Biochemist: The target is a bacterial glutaredoxin family protein: MDKKIKMYALSTCIYCQNAKAWFADKNIEYDCVDVDLLEEGKKFSVLKEIKEKVGMVSFPTIFIGDTVIKGYQPEHYKEALGL

The starting antibody Fv, with heavy chain (HC) and light chain (LC) each numbered sequentially, is: VH: DVQLQESGPSLVKPSQTLSLTCSVTGDSITLGAWSWIRKFPGNRLEYMGYVDYNGRTHYNPSLKSRISITRDTSKNQYYLDLNSVTTEDTATYYCANGLLEYWGQGTLVTVSA VL: DIVLTQSPATLSVTPGNSVSLSCRASQSVLNNLHWYQQKSHESPRLLIKFATTRESGIPSRFSGSGSGTDFTLSINSVETEDFGMYFCQQFRGLPLTFGGGTKLEIK

Computed backbone of the complex, before any changes:
């Protein structure tokens, strides 16, 4: 079960905190970027990357392996992780 | 370093619209979620709703058809409109960020004939 | 709505003694709970975030514990500046909700 998990979040977003809490409660490690806390140049490049990869910017945006999941959707997280 | 300040009238008549402005300094409102909360006489706090980075809103169902929260990113401000107020809307109104970590100082709004 | 029930409603204490304030949620909020202090004519002041993490600048006599549905704010050796209202607030579900508050007053 070594799928890479990457989350793009905003530190002030309730749905982002819901997702973070879900992964932590399940003892699932993940890599997270709070985009609103990045320096302006990096912030712009990350927003551009999200838009290019997903077609839109929304938070949270979570990559589990090759699957992208938008928003707080724990059933979709379970499915992508084979839980 | 984020600071929020409410502004608007302190007295509103019944049936009017209560309109408040939150001015934010020290950070841009563009990527955040921004909230309104009120505190009634008797120390009851009520979350009213937010506006987010896409201009989407979530409102407390208790206020649904009466409330509007909007923003103007060019002014770094966001706004509360509460329609058809009654004396039961008398409260101290606060603006705050999305997870309520930073609050404005609050503004008392009295609804009275 | 997720209901937060705080107890007691009022707590009288002599400065120097320690107290515990209770907040119970009607369903699990995991650790998505904040504690605030509010003195008369002031805005709420964040004390404890995410149930247990003390906010910067908050004295170490304040601590938070609990997860899920049962939460406690502890104040070790209460000082006169600590008197006022205390609220818990959850951010697991929308709308965000607050407890009814506990008034901490001098005995």
């Amino acid at each position: 079960m070594d799928k890479k998990i990457k989350m793009y979040a905003l530190s002030t977003c309730i749905y982002c905190q819901n997702a973070k809490a879900w992964f932590a409660d399940k003892n699932i490690e993940y890599d997270c970027v709070d985009v609103d806390l990045l320096e302006e140049g990096k912030k712009f490049s990350v927003l551009k990357e999200i838009k290019e990869k997903v077609g839109m910017v929304s938070f949270p945006t979570i990559f589990i392996g090759d699957t992208v999941i938008k928003g707080y959707q724990p059933e979709h997280y379970k499915e992508a992780l084979g839980l | 370093d984020v600071q929020l300040q409410e502004s608007g009238p302190s007295l509103v008549k019944p049936s009017q619209t209560l309109s408040l402005t939150c001015s934010v300094t020290g950070d841009s409102i563009t990527l955040g979620a921004w909230s309104w909360i009120r505190k009634f006489p008797g120390n009851r706090l009520e979350y009213m709703g937010y506006v987010d980075y896409n201009g989407r809103t979530h409102y407390n169902p208790s206020l649904k058809s009466r409330i509007s929260i909007t923003r103007d990113t060019s002014k770094n401000q966001y706004y509360l409109d509460l329609n058809s107020v009654t004396t039961e809307d008398t409260a101290t109104y606060y603006c705050a960020n999305g997870l309520l970590e930073y609050w404005g100082q609050g503004t008392l709004v009295t609804v009275s004939a | 709505d997720i209901v937060l029930t705080q107890s007691p409603a009022t707590l009288s204490v002599t400065p120097g003694n320690s107290v515990s304030l209770s907040c119970r949620a009607s369903q699990s909020v995991l650790n998505n709970l904040h504690w605030y202090q509010q003195k008369s004519h002031e805005s709420p002041r964040l004390l404890i975030k995410f149930a247990t993490t003390r906010e910067s600048g908050i004295p170490s006599r304040f601590s938070g514990s609990g997860s899920g549905t049962d939460f406690t704010l502890s104040i070790n050796s209460v000082e006169t500046e600590d008197f006022g209202m205390y609220f818990c607030q959850q951010f697991r579900g929308l709308p965000l909700t607050f407890g009814g508050g506990t008034k901490l007053e001098i005995k």

Structural biologist: Every structure and binding outcome here is computed, not measured.

Biochemist: LC F91, in CDR-L3, rests against the target's Q17. How does LC F91N affect recognition?

Structural biologist: Predicted recognition suffers badly, so the starting design stays. No reliable pose emerges; perhaps a small polar residue cannot support this loop.

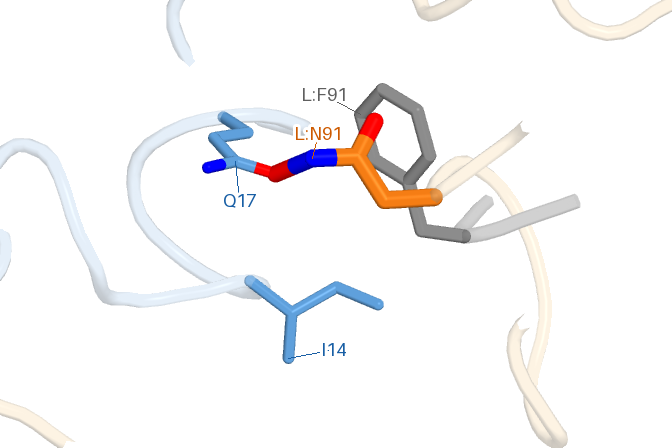
LC F91N beside I14 and Q17, with the old side chain gray, the new orange and target residues blue. These views use one predicted model apiece and draw its polar contacts as dashes; the text goes by what most predictions agree on, which may be fewer bonds.

Biochemist: HC Y53, in CDR-H2, touches the target's L10, S58 and F59, hydrogen-bonding to F59's backbone. Is HC Y53F a stronger or weaker candidate?

Structural biologist: Neither; it is predicted to be equivalent, and tyrosine stays. The ring contacts L10, V57 and F59 without that bond, while HC A33's backbone gains one to the target's T12. The ring probably matters more than its hydroxyl.

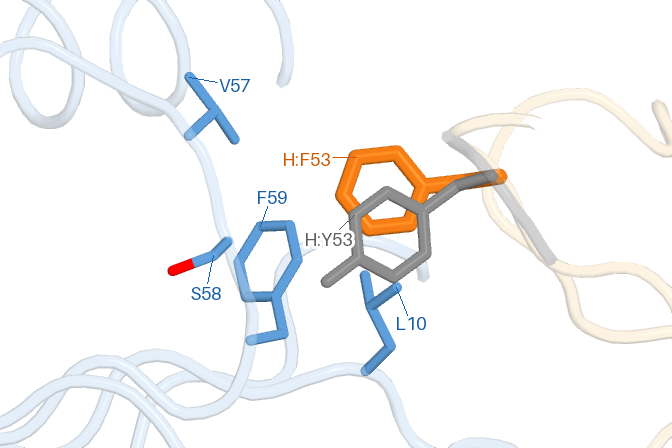
HC Y53F with target L10, V57, S58 and F59.

Biochemist: HC L31, in CDR-H1, lies against the target's K43 and L47. True or false: with HC L31F, the binder does less well.

Structural biologist: True, far less well in the prediction, so leucine stays. No dependable pose is found; the rigid ring may not fit against that helix.

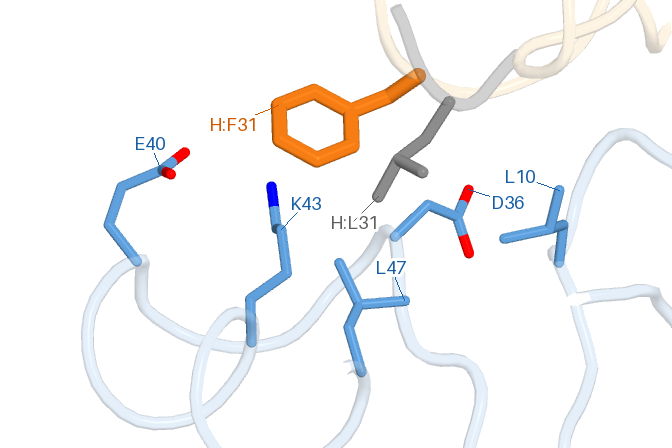
HC L31F, laid onto the earlier design's pose, with target L10, D36, E40, K43 and L47.

Biochemist: LC F50, in CDR-L2, touches the target's Q17. Does LC F50S damage the interface?

Structural biologist: No, predicted binding benefits, making this the best design so far. Serine makes no lasting contact, and LC R92's backbone loses a hydrogen bond to the target's N18, so the contacts don't explain the gain.

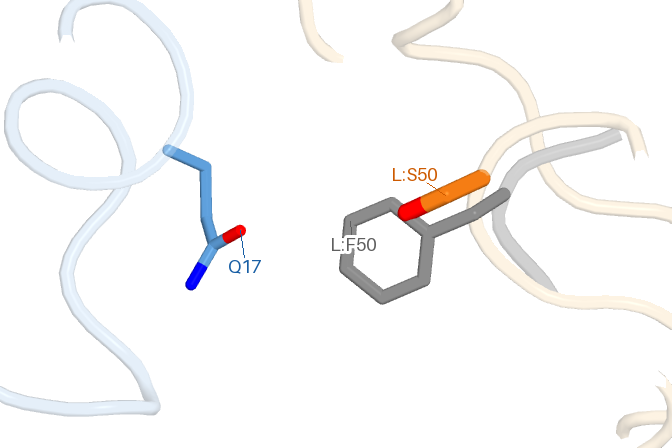
LC F50S with target Q17.

Biochemist: LC N32, in CDR-L1, hydrogen-bonds to the target's N18. What does adding LC N32L do to recognition?

Structural biologist: Predicted recognition improves, and the change is kept. Leucine lies across the target's Q17, N18 and A21, while LC R92 rearranges its bonds to N18 and LC L30 leaves D25. Covering this helix face seems worth more than one polar contact.

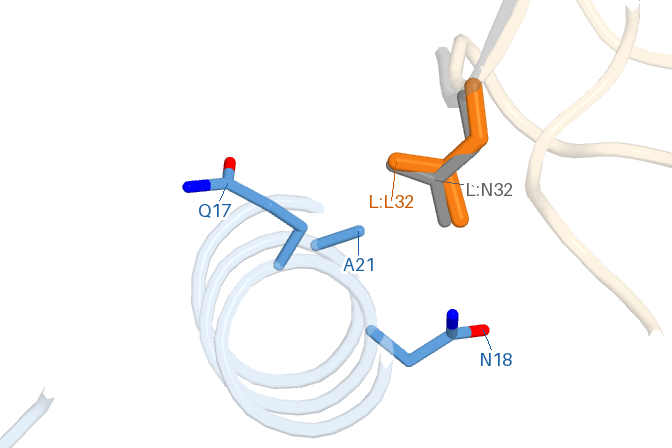
LC N32L with target Q17, N18 and A21.

Biochemist: HC A33, in CDR-H1, grazes the target's T12, and HC L99, in CDR-H3, touches T12, I14 and Q17. Stronger or weaker with HC A33Y and L99I?

Structural biologist: Much stronger, the prediction says, and both join the best design so far. Tyrosine covers the target's L10, T12, C13 and Y15, with a backbone hydrogen bond to T12; isoleucine keeps leucine's partners. HC Y50 now packs and hydrogen-bonds with Y15, and HC N97 reaches T12. The ring plausibly fills empty space, but neither change can take sole credit.

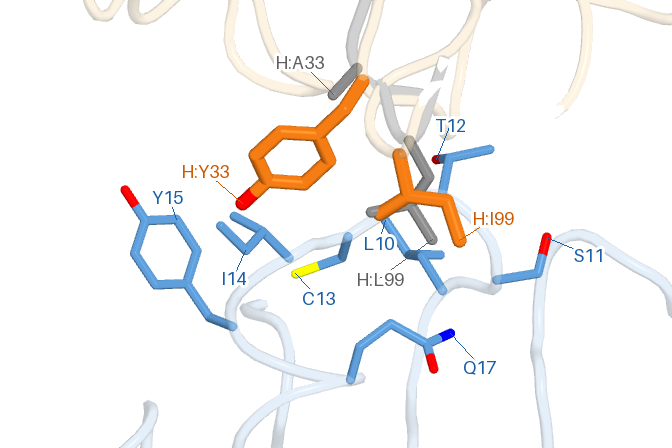
HC A33Y and L99I with target residues L10 through Y15, and Q17.

Biochemist: HC Y53 still meets the target's L10, S58 and F59, and HC N97 touches T12. True or false: HC Y53W with N97H binds less well than the best design so far.

Structural biologist: True, predicted binding falls sharply, and both are dropped. Tryptophan loses the bond to F59, histidine only skims T12, and HC Y33 loses its L10 contact and T12 bond. Either larger side chain could be displacing it.

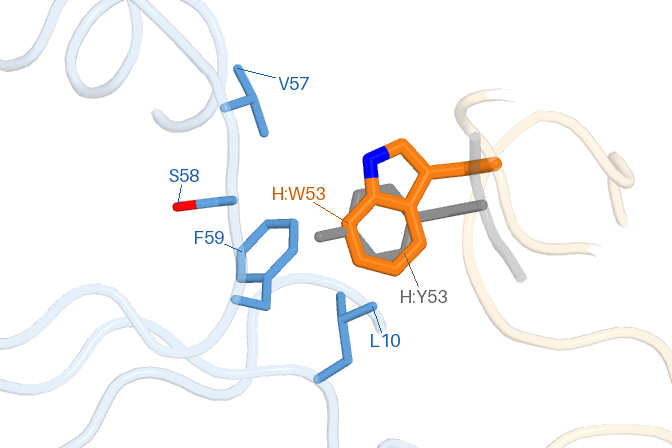
HC Y53W with target L10, V57, S58 and F59.

Biochemist: HC N54 brushes the target's V57, and LC G93 brushes I14. Do HC N54V and LC G93M harm the interface?

Structural biologist: No, predicted binding holds, though neither is adopted. Valine has no stable contact and methionine hardly reaches I14. Both positions seem peripheral, although a few contacts elsewhere slip.

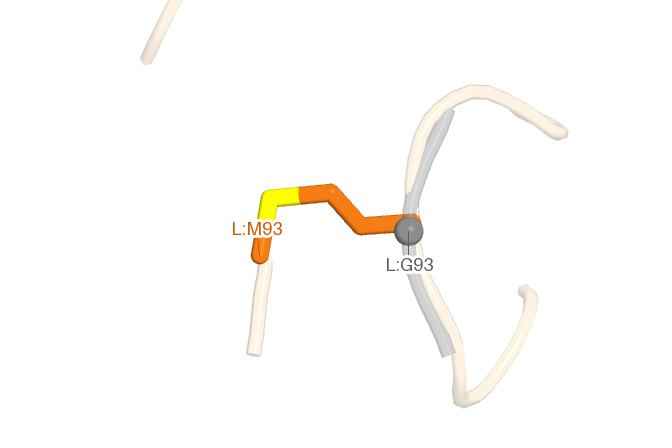
LC G93M, with no target residue near enough to draw.

Biochemist: HC S28 has no consistent target contact. How does HC S28T affect recognition?

Structural biologist: Predicted recognition is essentially the same, so serine stays. Threonine just reaches the target's E40 and K43, while HC L31 loses a contact with D36. An extra methyl at the rim probably buries little.

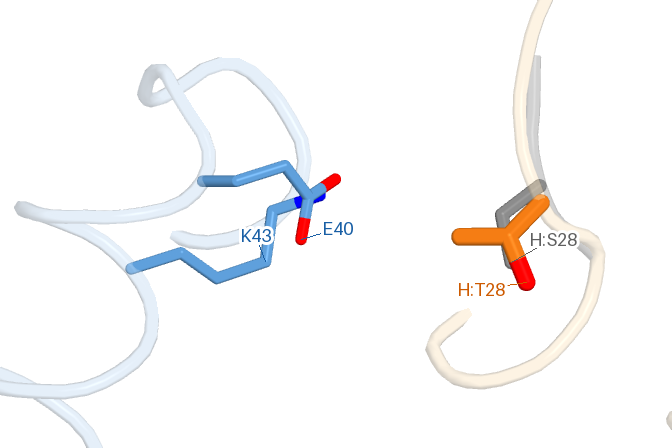
HC S28T with target E40 and K43.

Biochemist: HC G98, in CDR-H3, grazes the target's T12. Would HC G98S be stronger or weaker?

Structural biologist: Far weaker, by prediction, so glycine stays. Serine skims T12 and I14, while HC Y33 stops packing against L10 and T12. The loop may need glycine's small size or backbone freedom.

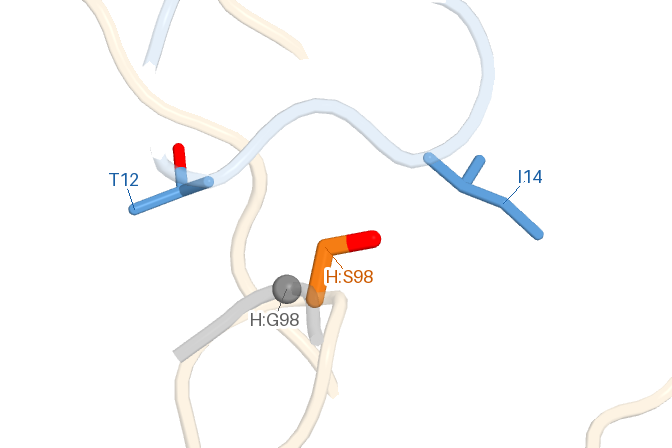
HC G98S with target T12 and I14.

Biochemist: LC F91 touches the target's Q17, its backbone now bonding to N18, and LC G93 is near I14. True or false: LC F91Y with G93N binds less well.

Structural biologist: False; it is expected to bind just as well, and the design stands. Tyrosine keeps both interactions, asparagine hardly meets I14, and LC R92 loses its bond to the target's Y72. The added polar groups apparently offer little.

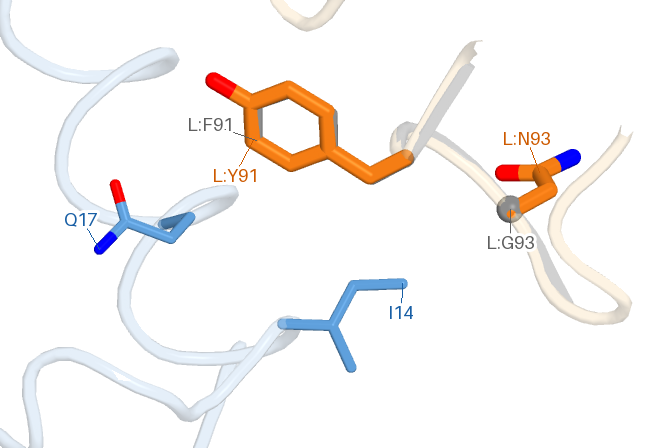
LC F91Y and G93N with target I14 and Q17.

Biochemist: At those same positions, by the target's Q17, N18 and I14, do LC F91L and G93Y damage the interface?

Structural biologist: No, computed binding holds, without displacing the best design so far. Leucine keeps only the backbone bond, and tyrosine finds no lasting partner. LC R92 loses its bonds to N18 and Y72, suggesting they are dispensable, while LC L96 gains contact with I14.

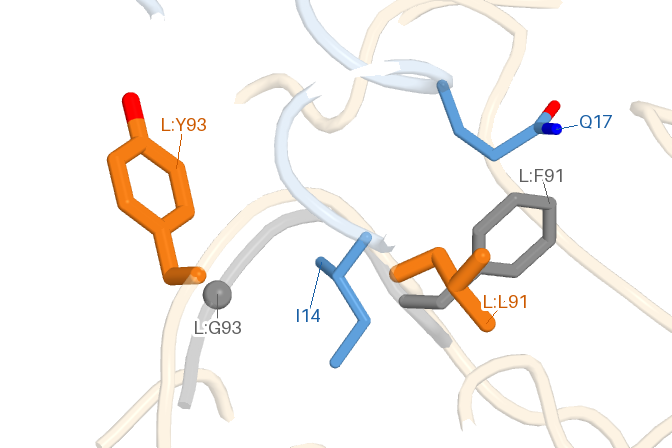
LC F91L and G93Y with target I14 and Q17.

Biochemist: HC L31 touches the target's D36, K43 and L47, and HC Y33 covers L10, T12, C13 and Y15. What do HC L31F and Y33W do to recognition?

Structural biologist: Predicted recognition suffers greatly, and both are discarded. Phenylalanine retains only L47, tryptophan trades L10 for I14, and HC Y50 loses Y15. HC L31F was harmful alone earlier, so tryptophan's share is unclear.

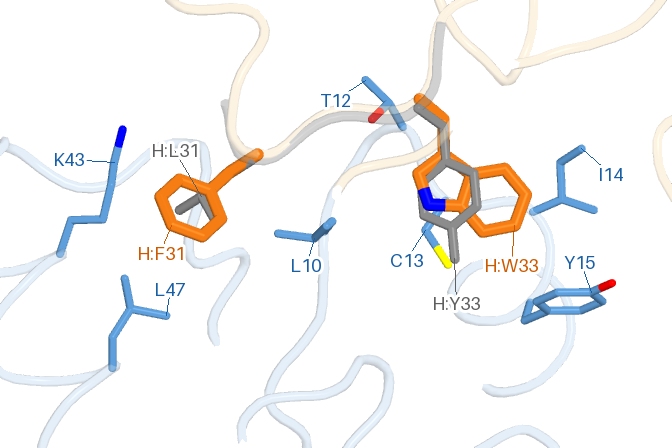
HC L31F and Y33W with target L10, T12 through Y15, K43 and L47.

Biochemist: Is LC F91L alone, replacing the ring against the target's Q17, stronger or weaker?

Structural biologist: Neither, in the prediction, so phenylalanine stays. The Q17 contact goes, the backbone bond to N18 remains, and LC L96 settles against I14. Since leucine and tyrosine are tolerated but asparagine is not, hydrophobic bulk seems to matter more than touching Q17.

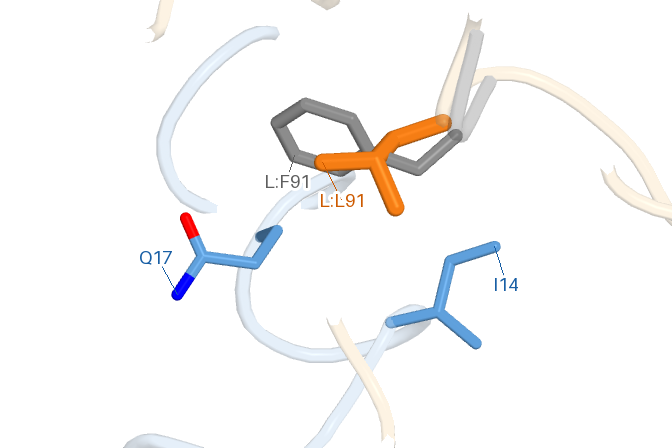
LC F91L with target I14 and Q17.

Biochemist: HC I99 touches the target's T12, I14 and Q17, while LC L96 grazes I14. True or false: HC I99L with LC L96F binds less well.

Structural biologist: True, predicted binding declines, and neither is kept. Leucine has the same partners and phenylalanine presses on I14, but HC Y33 loses L10, HC Y50 stops packing against Y15, and LC F91 loses its N18 bond. Either change might disturb the fit around I14.

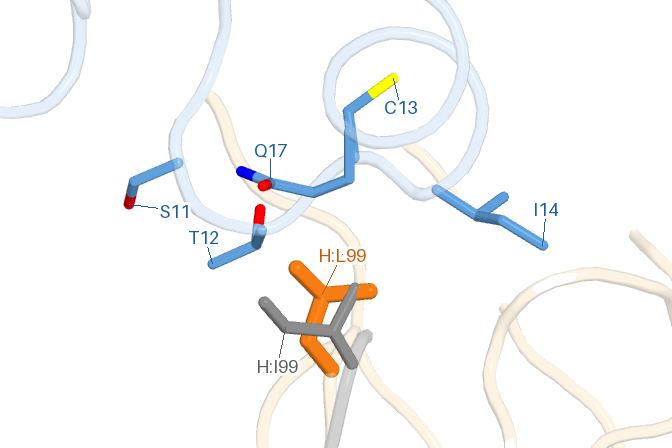
HC I99L with target S11 through I14, and Q17.

Biochemist: Back to HC L31, by the target's D36, K43 and L47, and HC Y33, spanning L10 to Y15. Do HC L31Y and Y33I damage the interface?

Structural biologist: Yes, predicted binding suffers heavily, so both are dropped. The new tyrosine misses D36, isoleucine touches only C13, and HC Y50 loses Y15. Crowding at the first position and lost coverage at the second could both contribute.

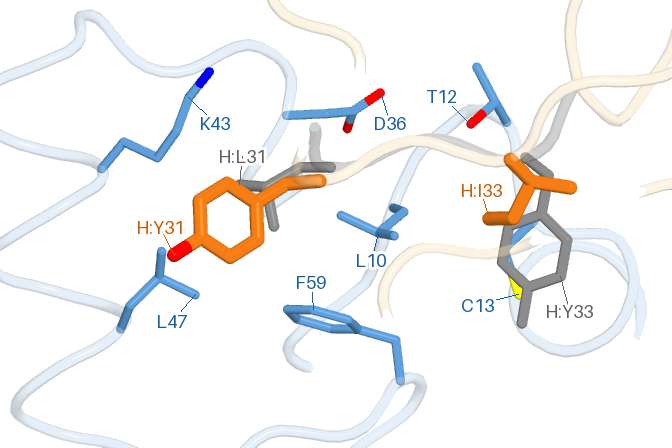
HC L31Y and Y33I with target L10, T12, C13, D36, K43, L47 and F59.

Biochemist: LC F91 meets the target's Q17 and N18, and LC L96 lies near I14. How do LC F91Y and L96T affect recognition?

Structural biologist: Predicted recognition suffers, and the design is unchanged. Tyrosine adds an I14 contact, while threonine makes no stable one. Tyrosine was tolerated in another pairing, so I suspect the smaller, more polar threonine, though it isn't tested alone.

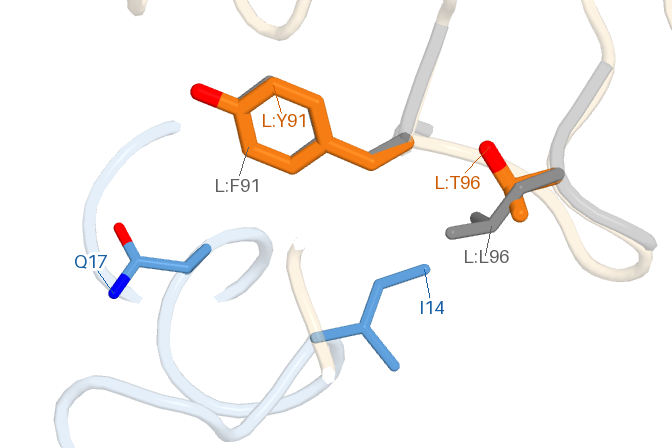
LC F91Y and L96T with target I14 and Q17.

Biochemist: LC N31, in CDR-L1, brushes the target's A21. Would LC N31Y be stronger or weaker?

Structural biologist: Neither; it is predicted to be equivalent, so asparagine stays. Tyrosine rests on A21 and hydrogen-bonds to its backbone, but these contacts may be too exposed to add much.

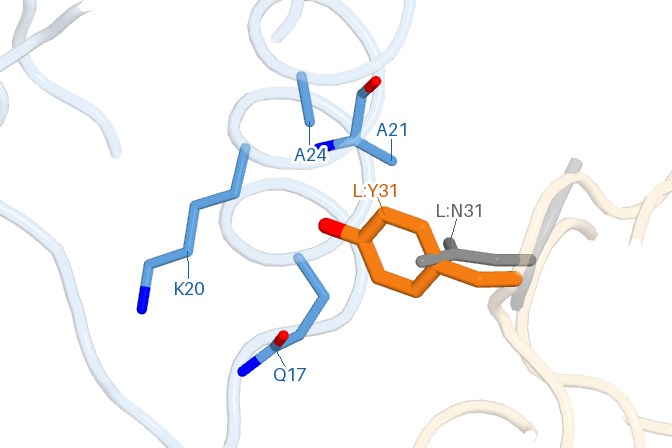
LC N31Y with target Q17, K20, A21 and A24.

Biochemist: Which design is best overall?

Structural biologist: The one with LC F50S, LC N32L, HC A33Y and HC L99I, predicted to be far better than the start, with a confidently modelled interface: VH: DVQLQESGPSLVKPSQTLSLTCSVTGDSITLGYWSWIRKFPGNRLEYMGYVDYNGRTHYNPSLKSRISITRDTSKNQYYLDLNSVTTEDTATYYCANGILEYWGQGTLVTVSA VL: DIVLTQSPATLSVTPGNSVSLSCRASQSVLNLLHWYQQKSHESPRLLIKSATTRESGIPSRFSGSGSGTDFTLSINSVETEDFGMYFCQQFRGLPLTFGGGTKLEIK

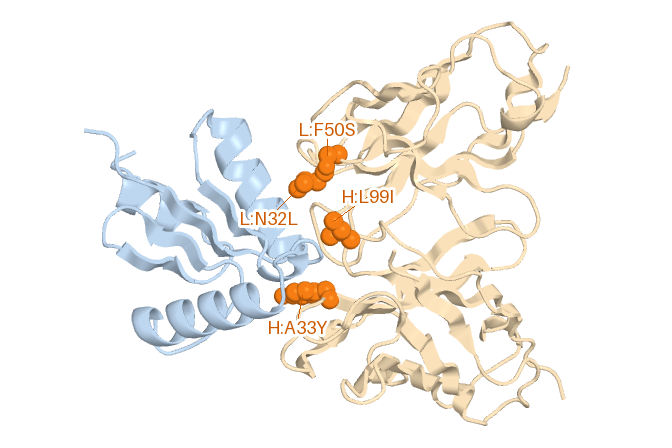
The final complex, with the target pale blue, the binder pale orange and side chains that differ from the start as orange spheres.

Biochemist: What does this target want from a binder?

Structural biologist: The predictions favor close coverage of the target's L10 to Y15 stretch by tyrosine at HC 33 and isoleucine at HC 99, supported by HC Y50 and N97, with glycine at HC 98. They favor leucine at HC 31 against the target's K43 and L47, and tyrosine or phenylalanine at HC 53 against L10 and F59.

Along the target's helix from I14 to A21, they favor leucine at LC 32, serine over phenylalanine at LC 50, a sizeable hydrophobic residue at LC 91 and probably leucine at LC 96. They argue against rings at HC 31, asparagine at LC 91, serine at HC 98 and enlarging HC 53 and 97 together. The changes tried at HC 28, HC 54, LC 31 and LC 93 bring no predicted gain.